# Point mutations in an antibody Fv designed against Thermus THEM4

The target was the acyl-coenzyme A thioesterase THEM4 from Thermus, or possibly one domain of it. The site consisted mostly of loops, with a few helix and strand residues.

Target sequence: MARNPFLDWLSPERFVRGEGRAELEVAVREEFLQARGAVHGGILASLLDTAMGSAAGSLGVRVVTADLNVSYLRPAVSHRLYVKAQVIYQGDRLYFVEGSVLDHNGSEVARGKGIFFRVG

Starting Fv: VH: EVQLVQSGAEVKKPGSSVKVSCKASGGTFDGYIISWVRQAPGQGLEWMGGINTYYDVTNYAQKFQGRVTITADESTSTAYMELSSLRSEDTAVYYCARGPAGFTGFDSWGQGTLVTVSS VL: NFMLTQPHSVSESPGKTVTISCTRSSGNIGGSYVYWYQQRPGSAPTTVIYRNNKRPSGVPDRFSGSIDSSSNSASLTISGLKTEDEADYYCQSFDFSTGNKVFGGGTKLTVL

Every structure and binding outcome described here came from computation rather than experiment. Binder residues carry the prefix H: (heavy chain) or L: (light chain), target residues have no prefix, and numbering is sequential along each chain. Each mutation was made on the best design so far, called the parent.

## Trial 1: H:Phe103Arg

H:Phe103 in CDR-H3, which only grazed target Glu30, was replaced by arginine. The variant's predicted affinity was higher than the parent's, and the mutation was carried forward. The arginine packed against Glu30, probably helped by their opposite charges. Elsewhere, L:Phe96 traded its contact with Ala27 for one with Glu30, and L:Phe94 lost contact with His79.

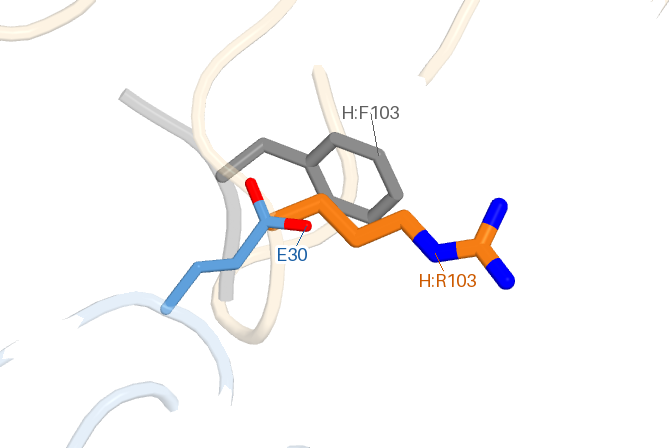
H:Phe103Arg beside target Glu30, with the old side chain in gray, the new one in orange and the target in blue. Here and below, any dashes link polar atoms that lie close in one sampled model; the discussion ignores those that don't recur across predictions.

## Trial 2: H:Tyr55Thr

H:Tyr55 in CDR-H2 hydrogen-bonded to target Gln34 and lay against Arg36, Ala38, Pro75 and Val77. The threonine variant was predicted to associate far less readily than the parent. It could not be placed reliably on the target. Threonine retains a hydroxyl but was presumably too short to span this patch.

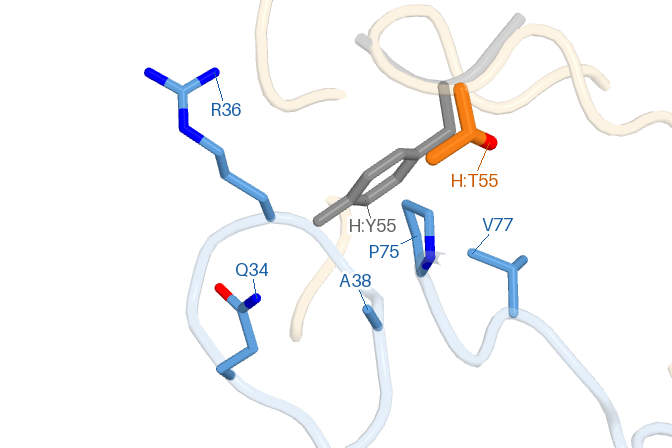
H:Tyr55Thr with target Gln34, Arg36, Ala38, Pro75 and Val77.

## Trial 3: L:Arg51Tyr

L:Arg51 in CDR-L2 formed a salt bridge with target Glu30. With tyrosine in its place, the modelled association deteriorated sharply. No dependable complex emerged, but the likely cost was the loss of a positive partner for the glutamate, which a neutral ring cannot supply.

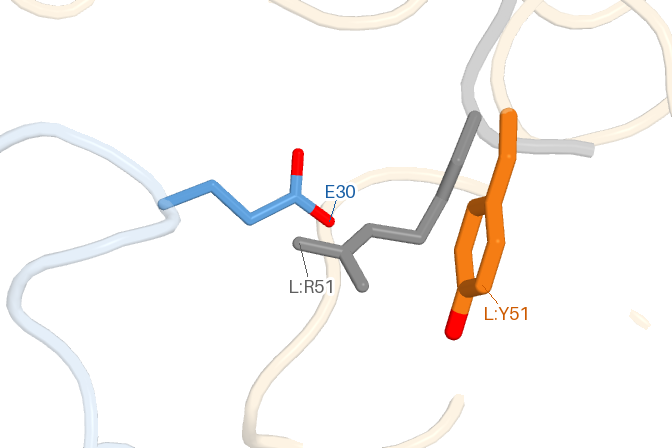
L:Arg51Tyr with target Glu30.

## Trial 4: H:Ala101Thr

H:Ala101 in CDR-H3 rested against target Arg36. With threonine present, the binder's hold was expected to loosen greatly. The binding geometry was uncertain. A branched, polar side chain may have fitted poorly where a single methyl group had sat.

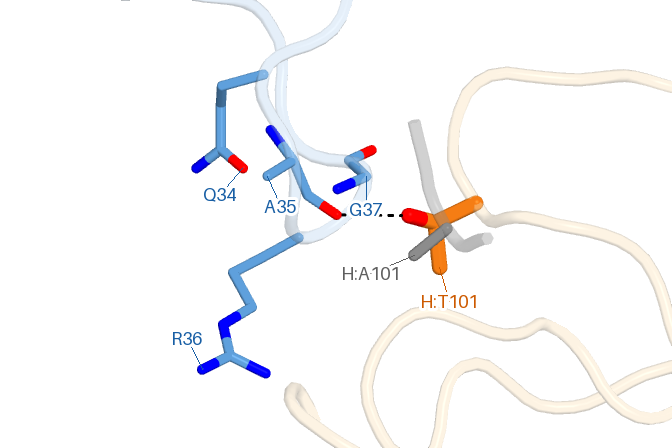
H:Ala101Thr with target Gln34, Ala35, Arg36 and Gly37.

## Trial 5: H:Tyr55Asn

Asparagine replaced H:Tyr55, which bridged the target segments carrying Gln34 and Pro75. The mutation yielded a much looser predicted binder, with no well-defined pose. An amide can form hydrogen bonds, but this short one probably lacked both the reach and the flat packing surface of the ring.

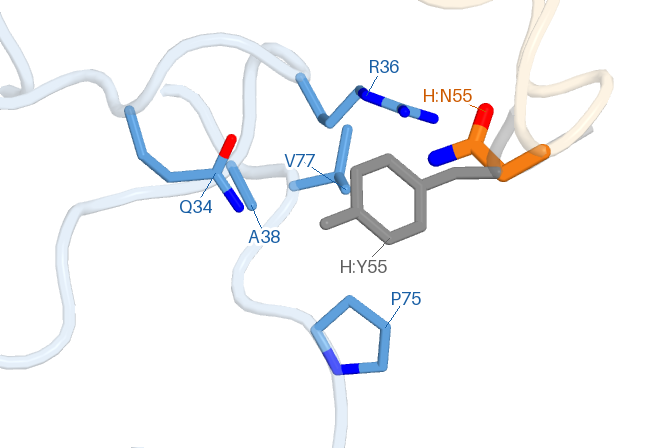
H:Tyr55Asn, laid onto the parent's pose, with target Gln34, Arg36, Ala38, Pro75 and Val77.

## Trial 6: H:Ala101Ser

H:Ala101, in contact with target Arg36, was changed to serine. Following this mutation, computed binding was far weaker, and the model did not settle on a complex. Serine is only a little larger than alanine, so the hydroxyl it shares with threonine may have mattered more than bulk. Burying such a group without a partner is costly.

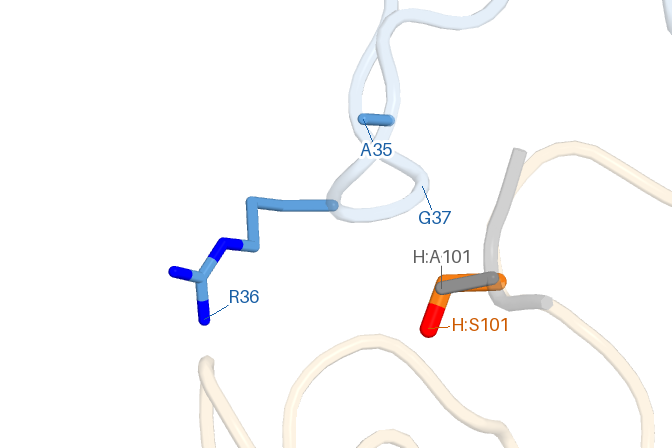
H:Ala101Ser with target Ala35, Arg36 and Gly37.

## Trial 7: H:Tyr54Arg

H:Tyr54 in CDR-H2, which lay against target Arg36, became arginine. Predicted affinity was lower than the parent's. The new side chain still packed against Arg36 but brought two positive charges together, and the salt bridge from H:Asp30 to Arg36 disappeared. These changes apparently outweighed a new hydrogen bond between the backbones of H:Gly102 and Ala35.

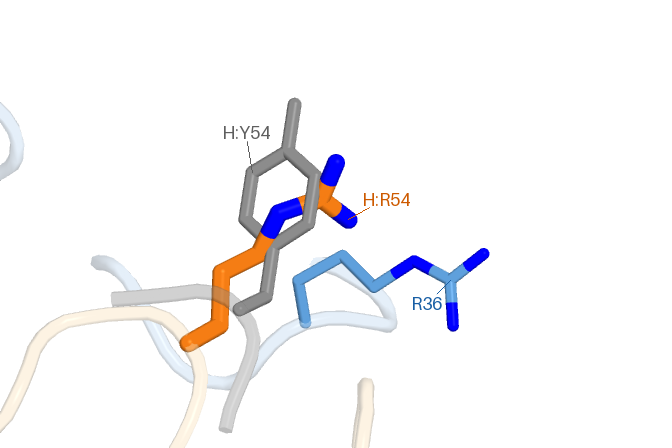
H:Tyr54Arg with target Arg36.

## Trial 8: H:Arg103Asn

H:Arg103, packed against target Glu30, was exchanged for asparagine. This variant was modelled as associating much less readily than the parent. Its contacts could not be assigned with confidence, but a short, neutral side chain would plausibly lose both the packing and the attraction to Glu30.

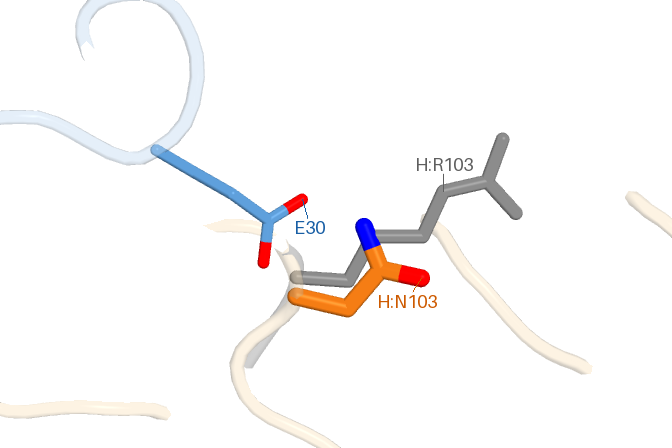
H:Arg103Asn with target Glu30.

## Trial 9: H:Tyr55Gln

Glutamine was substituted for H:Tyr55, the hydrogen-bond partner of target Gln34. With this mutation, the predicted association deteriorated greatly, and no reliable arrangement was found. Although longer than asparagine, glutamine is flexible and polar, and was probably a poor match for the nonpolar Ala38, Pro75 and Val77.

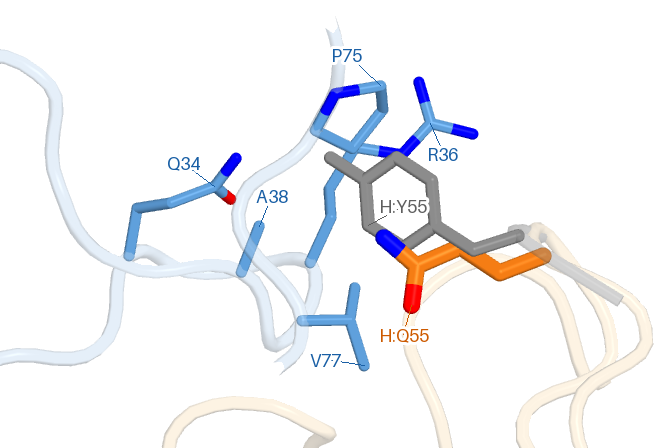
H:Tyr55Gln with target Gln34, Arg36, Ala38, Pro75 and Val77.

## Trial 10: L:Tyr33Trp

In the parent, L:Tyr33 of CDR-L1 lay against target Glu30 and Glu31. With tryptophan there, the binder's hold was predicted to loosen severely. The pose was unresolved. The larger indole may have crowded this helical stretch, and it lacks the hydroxyl that tyrosine can offer a carboxylate.

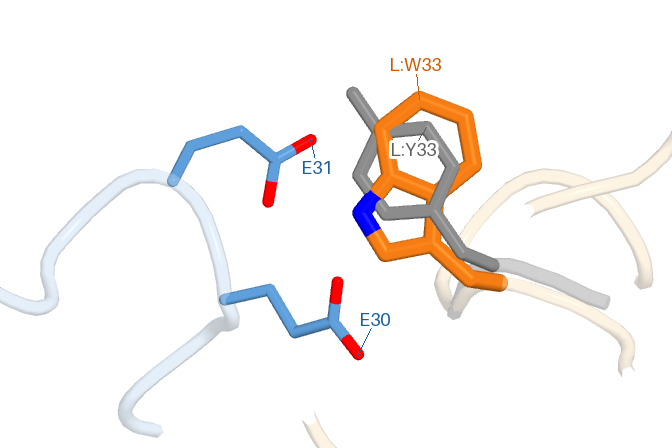
L:Tyr33Trp with target Glu30 and Glu31.

## Trial 11: H:Tyr55Ile

Isoleucine took the place of H:Tyr55, whose contacts included target Ala38, Pro75 and Val77. The mutation yielded a far looser binder in the model, without a trustworthy pose. Hydrophobicity alone therefore seemed insufficient. Like the polar replacements, isoleucine lacks tyrosine's combination of a broad ring and a distant hydroxyl.

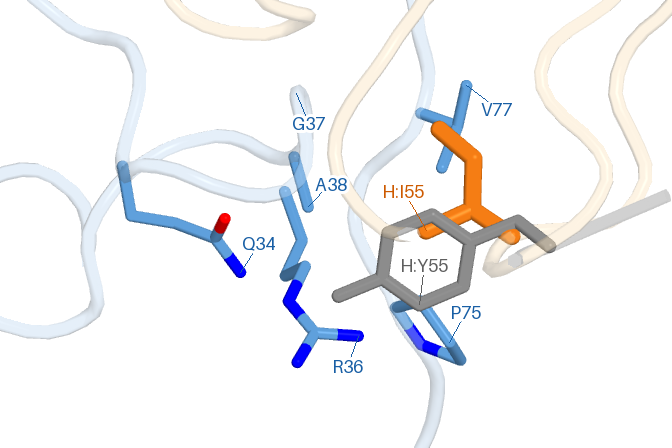
H:Tyr55Ile, laid onto the parent's pose, with target Gln34, Arg36, Gly37, Ala38, Pro75 and Val77.

## Trial 12: H:Tyr54Leu

H:Tyr54, which flanked target Arg36, was mutated to leucine. Following the change, the Fv was predicted to bind much more weakly, and its placement was uncertain. Aromatic rings interact favorably with arginine's guanidinium group, a benefit that aliphatic leucine probably could not reproduce.

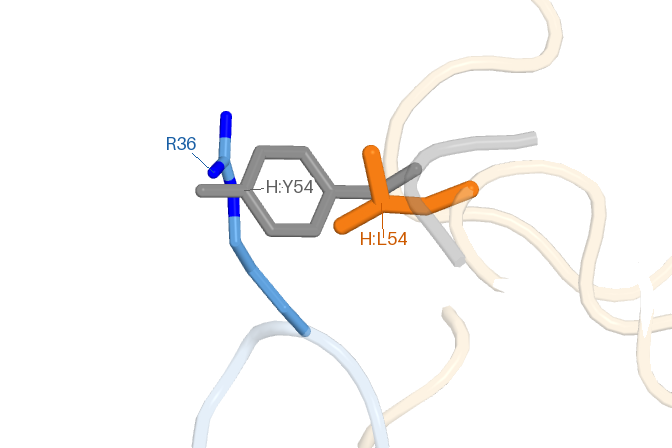
H:Tyr54Leu with target Arg36.

## Trial 13: H:Arg103Tyr

Tyrosine replaced H:Arg103, which rested on target Glu30. Computed affinity was lower than the parent's. Like the original phenylalanine, the tyrosine made only glancing contact with Glu30, although L:Arg51 gained packing there. This again suggested that the position favored a long cation over a neutral ring.

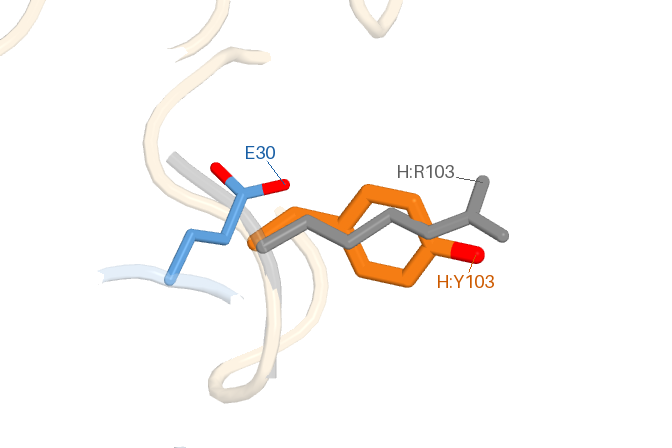
H:Arg103Tyr with target Glu30.

## Trial 14: H:Asp30Trp

H:Asp30 in CDR-H1 formed a salt bridge with target Arg36. The tryptophan variant was expected to associate less readily than the parent. No clear binding mode was obtained, but loss of the charge pair was the simplest explanation.

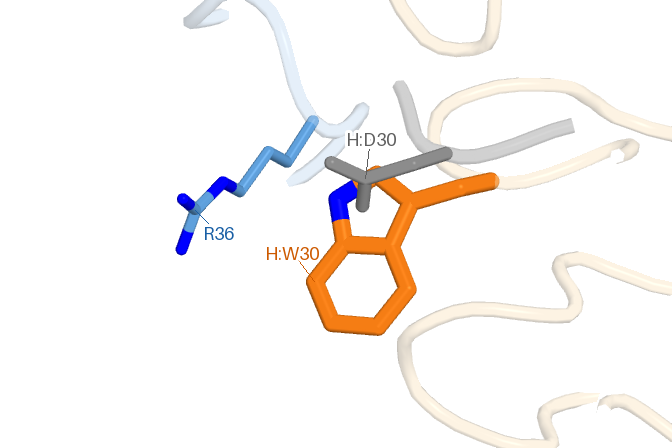
H:Asp30Trp with target Arg36.

## Trial 15: H:Tyr54Glu

H:Tyr54, packed against target Arg36, was changed to glutamate. With this mutation, the modelled association deteriorated, and the complex was poorly defined. A charge complementary to Arg36 apparently did not make up for the missing ring, consistent with the arginine and leucine results.

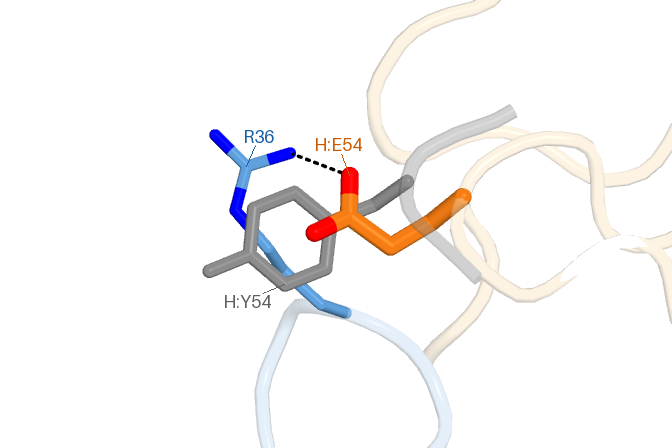
H:Tyr54Glu with target Arg36.

## Trial 16: H:Gly102Ser

H:Gly102 in CDR-H3 lightly brushed target Glu30, Leu33, Gln34, Ala35 and Gly37. With serine present, the binder's hold was predicted to tighten greatly, and the variant became the parent. Serine made the same faint contacts, while L:Phe94 regained His79 and L:Phe96 returned from Glu30 to Ala27. The contacts did not explain so large a gain. Serine may have steadied the loop by restricting the backbone more than glycine does.

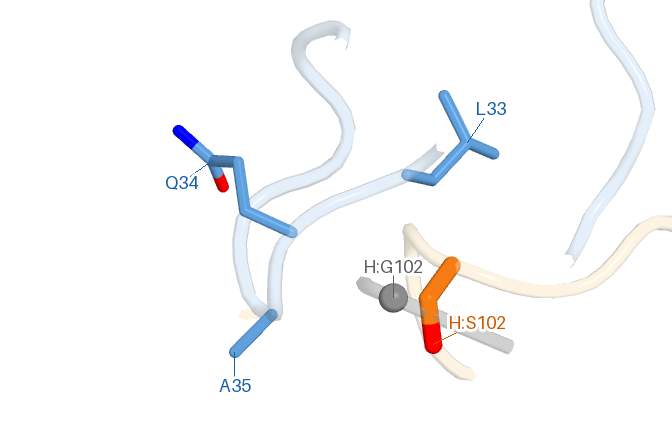
H:Gly102Ser with target Leu33, Gln34 and Ala35.

## Trial 17: H:Thr104Arg

H:Thr104 in CDR-H3 packed against target Glu30 and hydrogen-bonded to it through both backbone and side chain. Replacing it with arginine yielded a much tighter predicted binder, and the mutation was kept. The side-chain bond to Glu30 was lost, but the backbone bond and packing remained, and the arginine added a hydrogen bond to the backbone of Val28. Its longer reach, and perhaps its positive charge near Glu30, likely accounted for the gain.

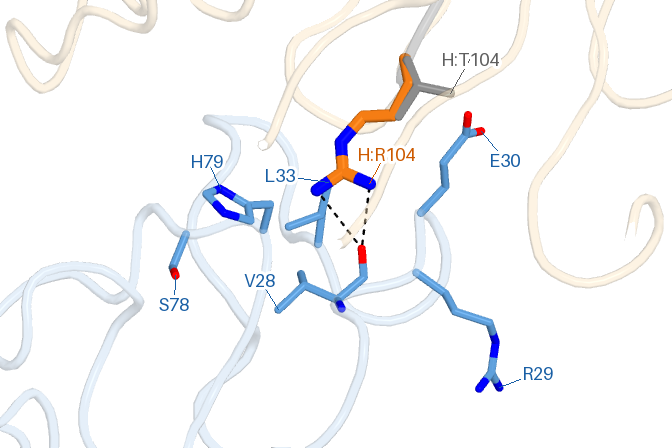
H:Thr104Arg with target Val28, Arg29, Glu30, Leu33, Ser78 and His79.

## The design with H:Gly102Ser, H:Phe103Arg and H:Thr104Arg

The best design combined these three adjacent CDR-H3 mutations. Its predicted binding was far stronger than that of the starting Fv, and its interface was modelled with confidence. In this complex, H:Ser102 packed against target Leu33, and L:Tyr33 hydrogen-bonded to Glu31.

Final Fv: VH: EVQLVQSGAEVKKPGSSVKVSCKASGGTFDGYIISWVRQAPGQGLEWMGGINTYYDVTNYAQKFQGRVTITADESTSTAYMELSSLRSEDTAVYYCARGPASRRGFDSWGQGTLVTVSS VL: NFMLTQPHSVSESPGKTVTISCTRSSGNIGGSYVYWYQQRPGSAPTTVIYRNNKRPSGVPDRFSGSIDSSSNSASLTISGLKTEDEADYYCQSFDFSTGNKVFGGGTKLTVL

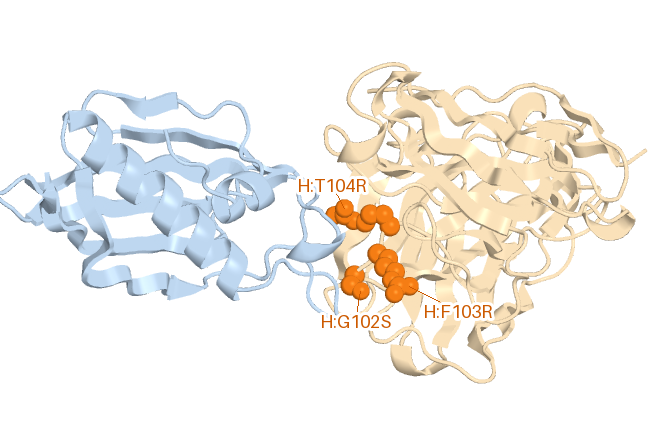
The whole final complex, with the target in pale blue, the binder in pale orange and the side chains that differ from the start as orange spheres.

## What the predictions favor

The modelled interface centered on two oppositely charged target residues. Around Glu30, the predictions favor long, positive side chains, namely L:Arg51, H:Arg103 and H:Arg104, alongside L:Tyr33. Around Arg36, they favor an acid at H:Asp30, an aromatic ring at H:Tyr54 and a small nonpolar group at H:Ala101. They also favor H:Tyr55, which reached Gln34 while covering Ala38, Pro75 and Val77, and H:Ser102 over glycine. H:Asn52, H:Val57, L:Tyr35, L:Phe94 and L:Phe96 made further contacts but were not varied.

The predictions disfavor removing either salt bridge, putting a positive charge beside Arg36 in place of H:Tyr54, or exchanging either CDR-H2 tyrosine at the interface for a non-aromatic residue. They also argue against adding a hydroxyl at H:Ala101, enlarging L:Tyr33 to tryptophan, or neutralizing H:Arg103.